Side-chain replacements in an antibody Fv against Immunity protein 50

The target was Immunity protein 50 of a polymorphic toxin system from the Rhizobium/Agrobacterium group.

Target sequence: MVIDNFDDLPLAKCWEYRFVEELVVKRISPVGFLDIKMVLTKQVPASSERITVHFDQCVEFRPDRMFILSGLDLQIEPKRSAFFEEVRFRIFDRENDAFEFLCGGFIFEIANVP

Starting Fv, numbered sequentially along each chain: VH: EVKLEESGGGLVQPGGSMKLSCVASGFTFSEKNMNWVRQSPEKGLEWVAEIKSKFNDYGTHYAESVKGRFTISRDDSKSSVYLQMNNLRPEDTGIYYCTRKQFLESYYWGQGTLVTVSA VL: DIVLTQSPASLAVSLGQRATISCRASESVKHDIFQFFNWFQQKPGQPPKLLIYSGAYLSSGVPARFSGSGSGTDFSLNIHPMEEDDIAMYFCQQLYSDPKTFGGGTKLEIK

Modelled complex:
């Protein structure tokens, strides 16, 4: 199941997936735009229940120490930027302020492997 | 390939009206902000107007020199942006370019259409 | 409004030599790590063409003899070695705040 818009975001049930199994930050342009991938699980050590989210056209990535490992409350909110006209969302951890960034879009991939 | 094609320029008397068109291709038009920039020997390159994409509710912005006289609009179904110019003045004379930018890494210009405002 | 002051207004450079064009912004055009600043080339009868984006990066298809440098308020465009194909007008642009503004241009010629 793929969720790529704000109105369908609750279908991801991302509040159930609090633990980061994998974080990938990839530079996609000379100026420093990023793609960010997170693989989230319900518990540690990881179970088969997990979701993957991809954030594209990311800017202003601000991680705070290793707090990303403390369990998180992933939030995605609509956000307009005075500087980046294609930015549409603000992404942050409400629980521990483990990170904050802006992005152009997101895609949740919910793998229920048979 | 991104392409922008302006049309509708020509000769007009002061106080007259003219409508410029720009047809776009090679990108998802409805998701991009569009701009008009003009160029004259006296003033060089001068931003004129912007219309935002659907993601910013099609908001419009104008240079002070044209506010109240010019109207920017778009038709996403035709991949087109328009500039309605009313009460034209000699200082509006120039080449009008349709432009599009994306983030910091691309900026595209059309070929331009000449507007001459002369008695 | 952010005023961009280009210098010189006109420059003549011998073939094979270095051309340097400067642009000064009346206030910083930097946000975070990003420079909201472009260089354009315009040949007679043609629209402007993007040369350098974000102060330093070559646009696709632009020869390596072009380079951009600077940060904040002070930016430079360098051409080395100068070739006949480089005879053109050059404009800087800021995208930091509205209204978006351009420099007055620099006419580059062969000496």
């Amino acid at each position: 199941m793929v969720i790529d818009n704000f109105d369908d975001l609750p279908l991801a049930k991302c509040w159930e997936y609090r633990f980061v199994e994998e974080l990938v930050v990839k530079r996609i342009s000379p100026v420093g735009f990023l793609d960010i991938k997170m693989v989230l699980t319900k518990q540690v050590p990881a179970s088969s229940e997990r979701i993957t989210v991809h954030f594209d056209q990311c800017v202003e990535f601000r991680p705070d120490r290793m707090f990303i490992l403390s369990g998180l409350d992933l939030q995605i909110e609509p956000k307009r930027s005075a500087f980046f006209e294609e930015v549409r969302f603000r992404i942050f951890d409400r629980e521990n302020d483990a990170f904050e960034f802006l992005c152009g879009g997101f895609i949740f991939e919910i793998a229920n492997v048979p | 390939e991104v392409k922008l094609e302006e049309s509708g320029g020509g000769l007009v008397q002061p106080g007259g009206s003219m409508k410029l068109s720009c047809v776009a291709s090679g990108f998802t038009f409805s998701e991009k902000n569009m701009n008009w920039v003009r160029q004259s020997p006296e003033k060089g390159l001068e931003w004129v107007a912007e219309i935002k994409s659907k993601f910013n509710d099609y908001g419009t912005h104008y240079a002070e020199s044209v506010k109240g006289r010019f109207t920017i609009s778009r038709d996403d179904s035709k991949s087109s942006v328009y500039l309605q110019m009313n009460n034209l003045r000699p200082e509006d004379t120039g080449i009008y370019y349709c432009t599009r930018k994306q983030f910091l890494e691309s900026y595209y210009w059309g070929q331009g259409t000449l507007v001459t405002v002369s008695a | 409004d952010i005023v961009l002051t280009q210098s010189p207004a006109s420059l003549a450079v011998s073939l094979g030599q270095r051309a340097t064009i400067s642009c000064r912004a009346s206030e910083s055009v930097k946000h975070d790590i990003f420079q909201f600043f472009n260089w354009f080339q315009q040949k007679p009868g043609q629209p402007p063409k993007l040369l350098i984006y974000s102060g330093a990066y070559l646009s696709s298809g632009v020869p390596a003899r072009f380079s951009g440098s600077g940060s904040g308020t002070d930016f430079s465009l360098n051409i080395h070695p100068m070739e006949e194909d480089d005879i053109a007008m050059y404009f800087c642009q800021q995208l930091y705040s509205d209204p978006k503004t351009f420099g007055g241009g620099t006419k580059l010629e062969i000496k």

All structures and outcomes here were computed from predicted complexes, and none was measured.

1. The first mutant carried light H31I+D32H+F34Y+S54W. H31 had hydrogen-bonded to target E60 and rested against F83 and F84, while D32 grazed E60. F34 had contacted target V31, G32, F33, V59 and F84, and S54 touched V31. Predicted affinity decreased sharply relative to the starting design, which remained the current lead. No reliable pose emerged, so the cause could not be located.

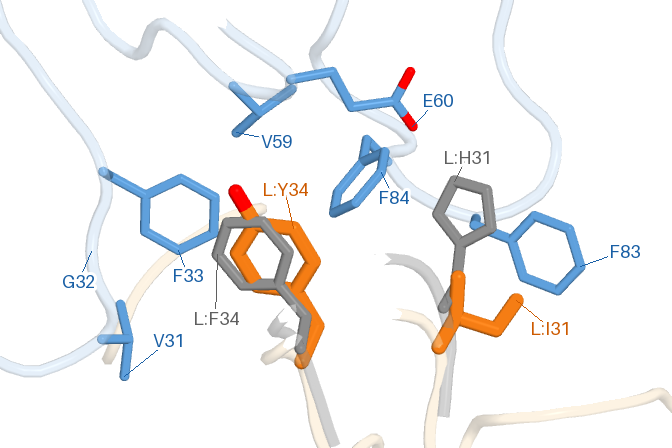
Light F34Y+H31I near target V31, F33, E60, F83 and F84, with old side chains gray, new ones orange and target residues blue. These views use one predicted model apiece and draw its polar contacts as dashes; the description keeps to bonds found in a majority of the models.

2. Heavy F55W was combined with light F34N+F36M+Y53W. Heavy F55 had leaned on target R88. Light F34 and F36 shared target F84, F36 also reached F83, and Y53 touched V31. The predicted interface was much worse than that of the current lead. Its geometry was uncertain, but removing two aromatic rings from a hydrophobic patch was a plausible cause.

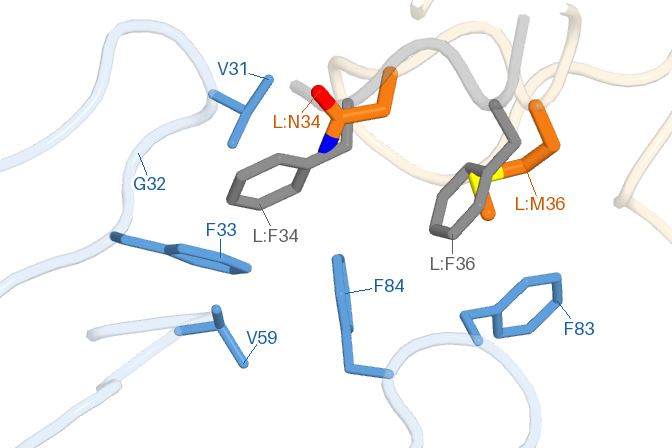
Light F34N+F36M near target V31, F33, V59, F83 and F84.

3. Light F36R+Y57S replaced the ring lying against target F83 and F84, and a tyrosine that covered target P30 and V31 and hydrogen-bonded to the P30 backbone. Modelling suggested far looser binding than for the current lead, without a dependable pose. A charge beside the target's phenylalanines may have been costly.

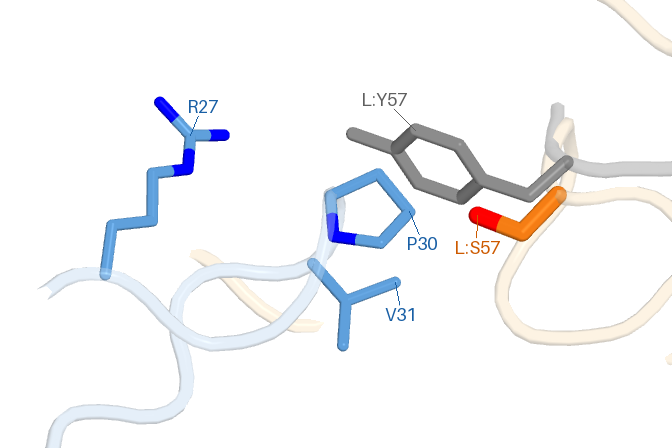
Light Y57S near target R27, P30 and V31.

4. Heavy F103L accompanied light F34L+Y57E+Y96D. Heavy F103 had contacted target F33, Q57, F84 and E86, the last also through a backbone hydrogen bond. Light F34 had sat between target V31 and F84, Y57 over P30 and V31, and Y96 against F83. Predicted binding trailed that of the current lead by a wide margin. The mutant could not be placed with confidence, perhaps because smaller or acidic residues suited this nonpolar surface poorly.

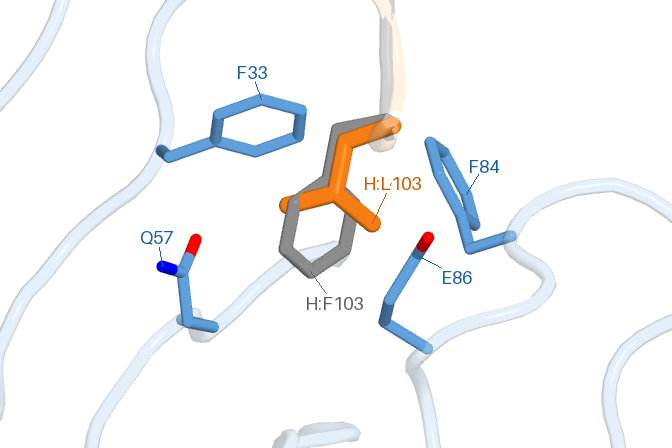
Heavy F103L, laid onto the earlier design's pose, near target F33, Q57, F84 and E86.

5. In heavy N56Y+K101R+Q102D+E105F, the original N56 had hydrogen-bonded to target R80 and K101 had formed a salt bridge with E85. Q102 had brushed target E86, and E105 lay against F33. Predicted binding went down, and the starting design stayed the current lead. With no trustworthy pose, contacts offered no explanation.

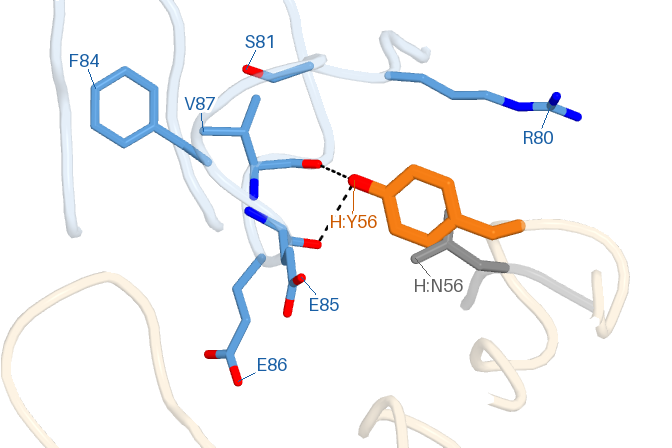
Heavy N56Y near target R80, S81, F84 and E85.

6. Heavy K101P+L104Q was joined by light Y57V. Heavy K101 had paired with target E85, heavy L104 had touched F33, and light Y57 had engaged P30 and V31. The modelled complex appeared more stable, and this mutant became the current lead. Heavy Q104 contacted target V31 and F33 and hydrogen-bonded to E86, while heavy F103 gained V31 and lost Q57. Heavy P101 only grazed target E85, and light V57 kept P30. Heavy E50 no longer sat near target E85, so relief of charge repulsion, together with the glutamine's contacts, may have outweighed the lost salt bridge.

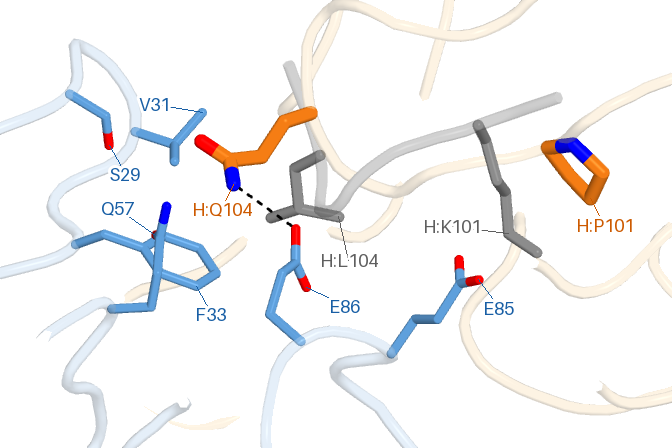
Heavy L104Q+K101P near target V31, F33, E85 and E86.

7. Heavy N33L+N56F replaced two asparagines, N33 having made a backbone hydrogen bond with target E85 and N56 a hydrogen bond with R80. Predicted affinity increased, and both replacements were carried into the current lead. L33 kept the backbone bond and rested against target E85, while F56 lay against R80 and E85. Target R80 also made a backbone hydrogen bond with heavy F55 and a salt bridge with heavy D57. Long charged side chains have nonpolar stems, which the new residues probably covered better.

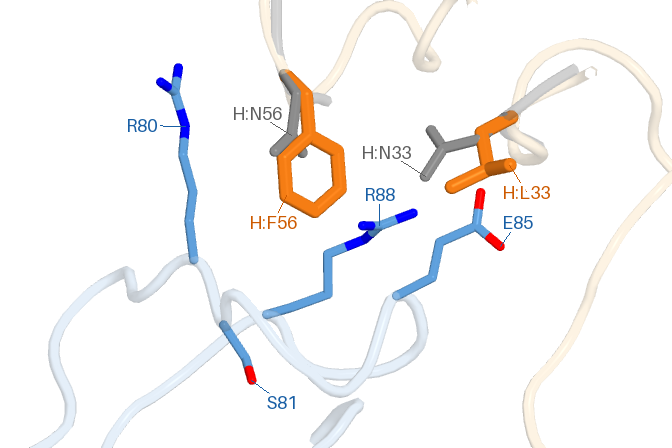
Heavy N56F+N33L near target R80, S81, E85 and R88.

8. Heavy K32R+F56Y was combined with light K30L+D98S. Heavy K32 had only skimmed target E85, heavy F56 had contacted R80 and E85, and neither light residue had a steady partner. The predicted interface was better, making this the current lead. Heavy R32 formed a salt bridge with target E85, while heavy Y56 stayed against R80 and hydrogen-bonded to the backbone of S81 and F84. Heavy F55 gained target K79, heavy L33 eased away from E85 but kept its backbone bond, and the light replacements made no lasting contact. Arginine's reach and the tyrosine hydroxyl were the likeliest contributors, although the same tyrosine had not rescued mutant 5.

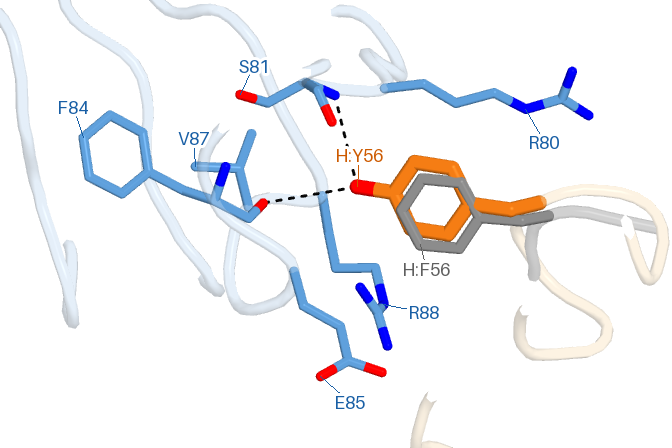
Heavy F56Y near target R80, S81, F84 and E85.

9. Heavy E31Q+Y56R accompanied light S54H. Heavy E31 had been in faint contact with target E85 and R88, heavy Y56 had engaged R80, S81 and F84, and light S54 had touched V31. The model suggested much looser binding than for the current lead. Heavy Q31 and light H54 kept their predecessors' contacts. Heavy R56 retained target R80 and S81 but lost the bond to F84, heavy F55 loosened from K79 and R80, and heavy Q102 lost its hydrogen bond to E86. A positive charge beside target R80 was probably unfavorable.

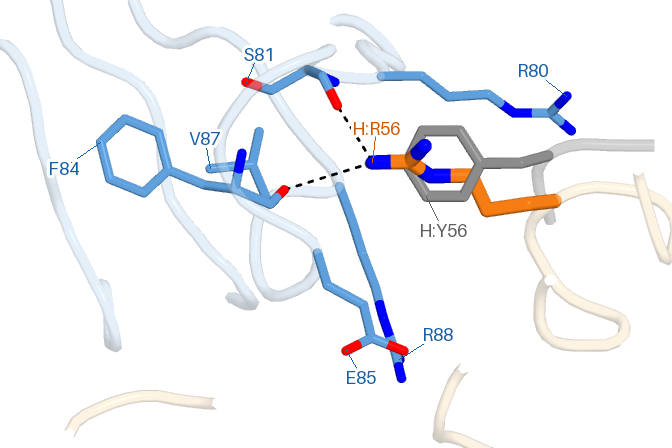
Heavy Y56R near target R80, S81, F84 and E85.

10. Heavy R32E+Q102R+F103M was paired with light D32G. Heavy R32 had bridged to target E85, Q102 had hydrogen-bonded to E86, and F103 had contacted V31, F33 and F84. Light D32 had rested on target E60. Predicted binding fell far short of the current lead's. Heavy R102 formed a salt bridge with target E86, but heavy M103 merely grazed V31, and heavy E32 and light G32 had no steady partner. The new ion pair apparently could not offset these losses.

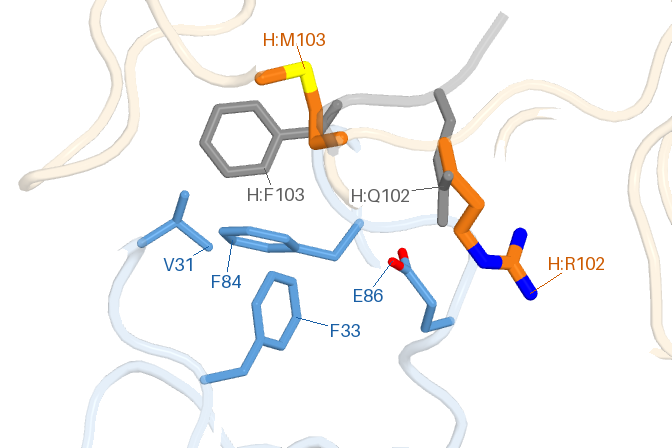
Heavy F103M+Q102R near target V31, F33, F84 and E86.

11. Heavy R32P+Q104S with light F36L altered the partners of target E85, of V31 and F33, and of F83 and F84, respectively. Predicted binding went down steeply from the current lead. Heavy P32 hardly reached target E85, heavy S104 lost steady contact, light L36 kept only F83, and heavy F103 lost F33. The smaller side chains seemed unable to span the interface.

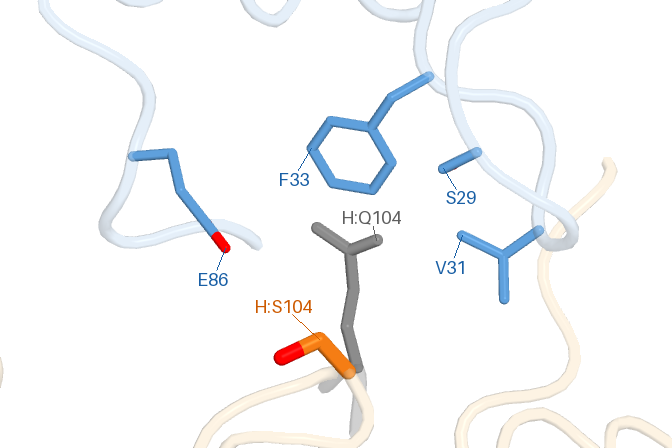
Heavy Q104S near target S29, V31, F33 and E86.

12. Light H31R+F34Y+Y53R replaced the histidine against target E60, F83 and F84, the phenylalanine contacting V31, G32, F33, V59 and F84, and the tyrosine on V31. The modelled complex appeared far less stable than that of the current lead. R31 bridged to target E60 but lost F84 and approached the like-charged R62. Y34 hydrogen-bonded to the target E60 backbone but left V31 and F33, and R53 only brushed P30 and V31. The new polar bonds seemed a poor exchange for hydrophobic contact.

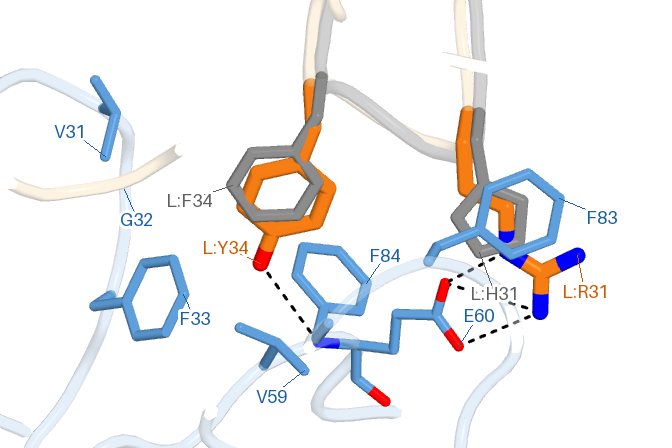
Light F34Y+H31R near target V31, F33, E60, F83 and F84.

13. Heavy R32Y+Q104M was combined with light H31S. Heavy R32 had paired with target E85, heavy Q104 had contacted V31 and F33, and light H31 had engaged E60, F83 and F84. Predicted affinity decreased greatly against the current lead. No reliable pose was obtained, though tyrosine could not have preserved the salt bridge.

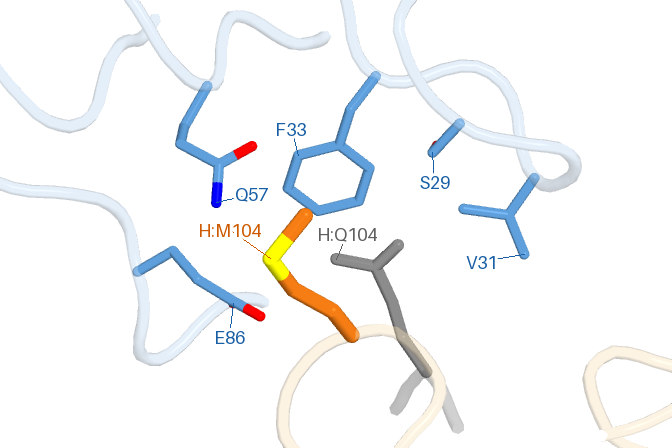
Heavy Q104M, laid onto the earlier design's pose, near target V31, F33, Q57 and E86.

14. Heavy R32H+Y56N changed the arginine paired with target E85 and the tyrosine engaging R80, S81 and F84. The predicted interface was worse than that of the current lead. H32 scarcely reached target E85, and heavy F55 loosened from K79 and R80. N56 hydrogen-bonded to target R80 and E85, and heavy S53 to E85. These bonds apparently compensated only partly for the salt bridge and the ring.

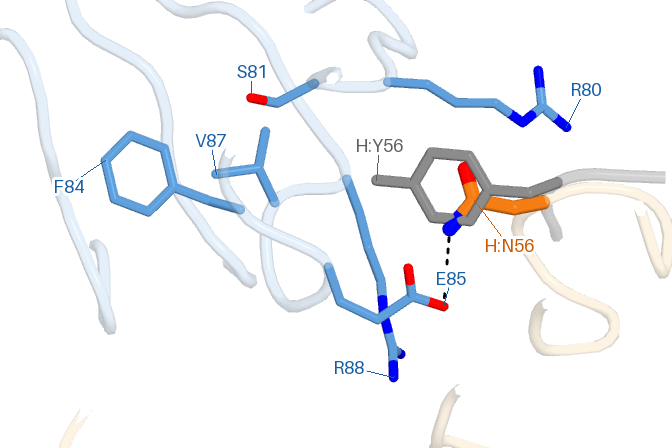
Heavy Y56N near target R80, S81, F84 and E85.

15. Heavy R32Y+L33K accompanied light Y96M. Both heavy residues had engaged target E85, R32 by a salt bridge and L33 by a backbone hydrogen bond, while light Y96 lay against F83. Modelling suggested much looser binding than for the current lead. Heavy K33 took over the salt bridge, heavy Y32 had no steady partner, and light M96 kept target F83. Heavy F103 lost target V31 and F33, and heavy Q102 its bond to E86, so relocating the charge may have disturbed the wider fit.

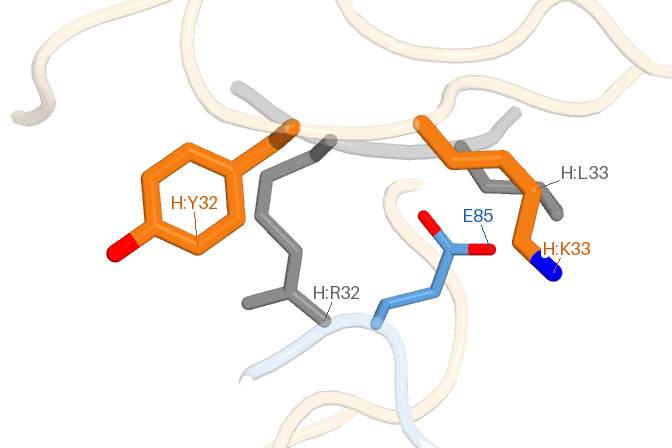
Heavy L33K+R32Y near target E85.

16. Heavy F55E+Q104V was joined by light Y96I. Heavy F55 had contacted target K79, R80 and R88, heavy Q104 had touched V31 and F33, and light Y96 had met F83. Predicted binding lagged far behind the current lead's. Heavy E55 only grazed target R80, heavy V104 kept just F33, light I96 retained F83, and heavy Y56 lost its bond to F84. Despite their charge, the target's basic residues seemed better matched by a ring than by a carboxylate at heavy 55.

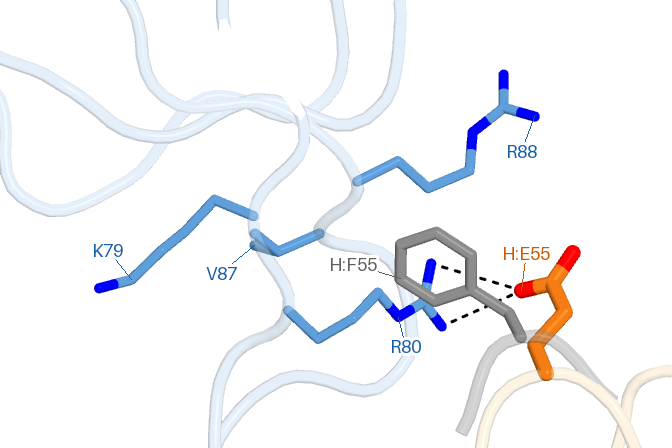
Heavy F55E near target K79, R80, V87 and R88.

17. Heavy E31L+F103L was combined with light F34I+Y96W. Heavy E31 had skimmed target E85 and R88, and heavy F103 had contacted V31, F33 and F84. Light F34 had shared those partners along with G32 and V59, and light Y96 had touched F83. Predicted binding went down markedly from the current lead. Heavy L31 made a backbone hydrogen bond with target R88, and light W96 kept F83. However, heavy L103 retained only target F84, and light I34 only V31 and F84. Branched aliphatic side chains probably covered this patch less fully than flat rings.

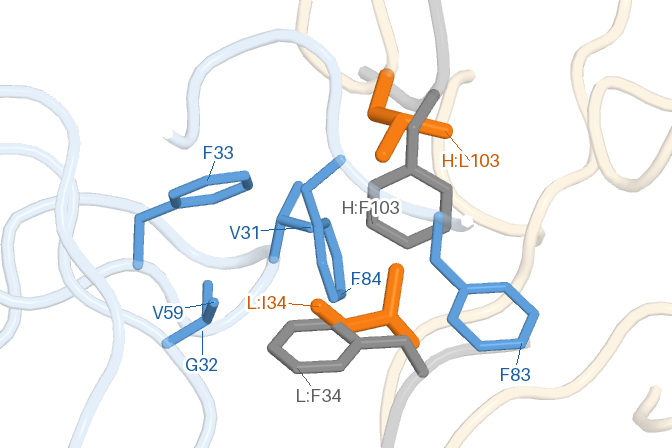
Light F34I and heavy F103L near target V31, F33, V59 and F84.

The best design overall was mutant 8, which differed from the start by heavy K32R+N33L+N56Y+K101P+L104Q and light K30L+Y57V+D98S. It was predicted to bind far better than the starting design, with moderate confidence in the interface.

Final sequence: VH: EVKLEESGGGLVQPGGSMKLSCVASGFTFSERLMNWVRQSPEKGLEWVAEIKSKFYDYGTHYAESVKGRFTISRDDSKSSVYLQMNNLRPEDTGIYYCTRPQFQESYYWGQGTLVTVSA VL: DIVLTQSPASLAVSLGQRATISCRASESVLHDIFQFFNWFQQKPGQPPKLLIYSGAVLSSGVPARFSGSGSGTDFSLNIHPMEEDDIAMYFCQQLYSSPKTFGGGTKLEIK

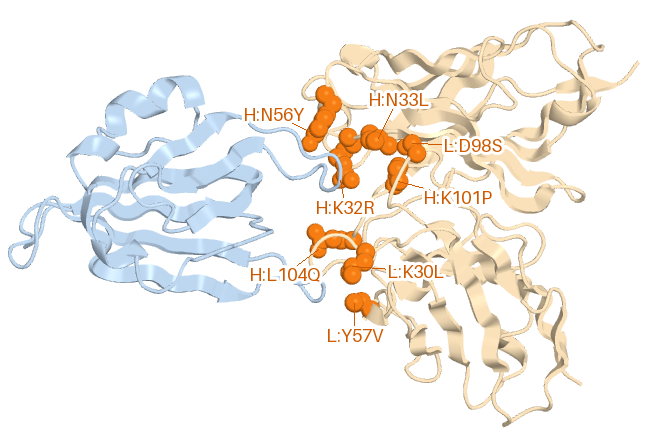
The whole final complex, with the target pale blue, the binder pale orange and side chains differing from the start as orange spheres.

Because replacements were always made in groups, the preferences at single positions remain inferences. The predictions favored aromatic cover of the hydrophobic patch formed by target V31, F33, V59, F83 and F84, with phenylalanine at heavy 103, light 34 and light 36 and tyrosine at light 96. At its edges, they favored glutamine at heavy 104 against target V31 and F33, and histidine at light 31 bonding to target E60.

Around target R80 and E85, the predictions favored phenylalanine at heavy 55, tyrosine at heavy 56 to combine a ring with bonds to the target backbone, and aspartate at heavy 57 to pair with R80. Target E85 was best served by arginine at heavy 32 beside leucine at heavy 33, and target E86 by glutamine at heavy 102. The predictions disfavored shrinking or adding polarity to the central phenylalanines, placing positive charge near target R80 or R62, and giving up broad nonpolar contact for an extra salt bridge.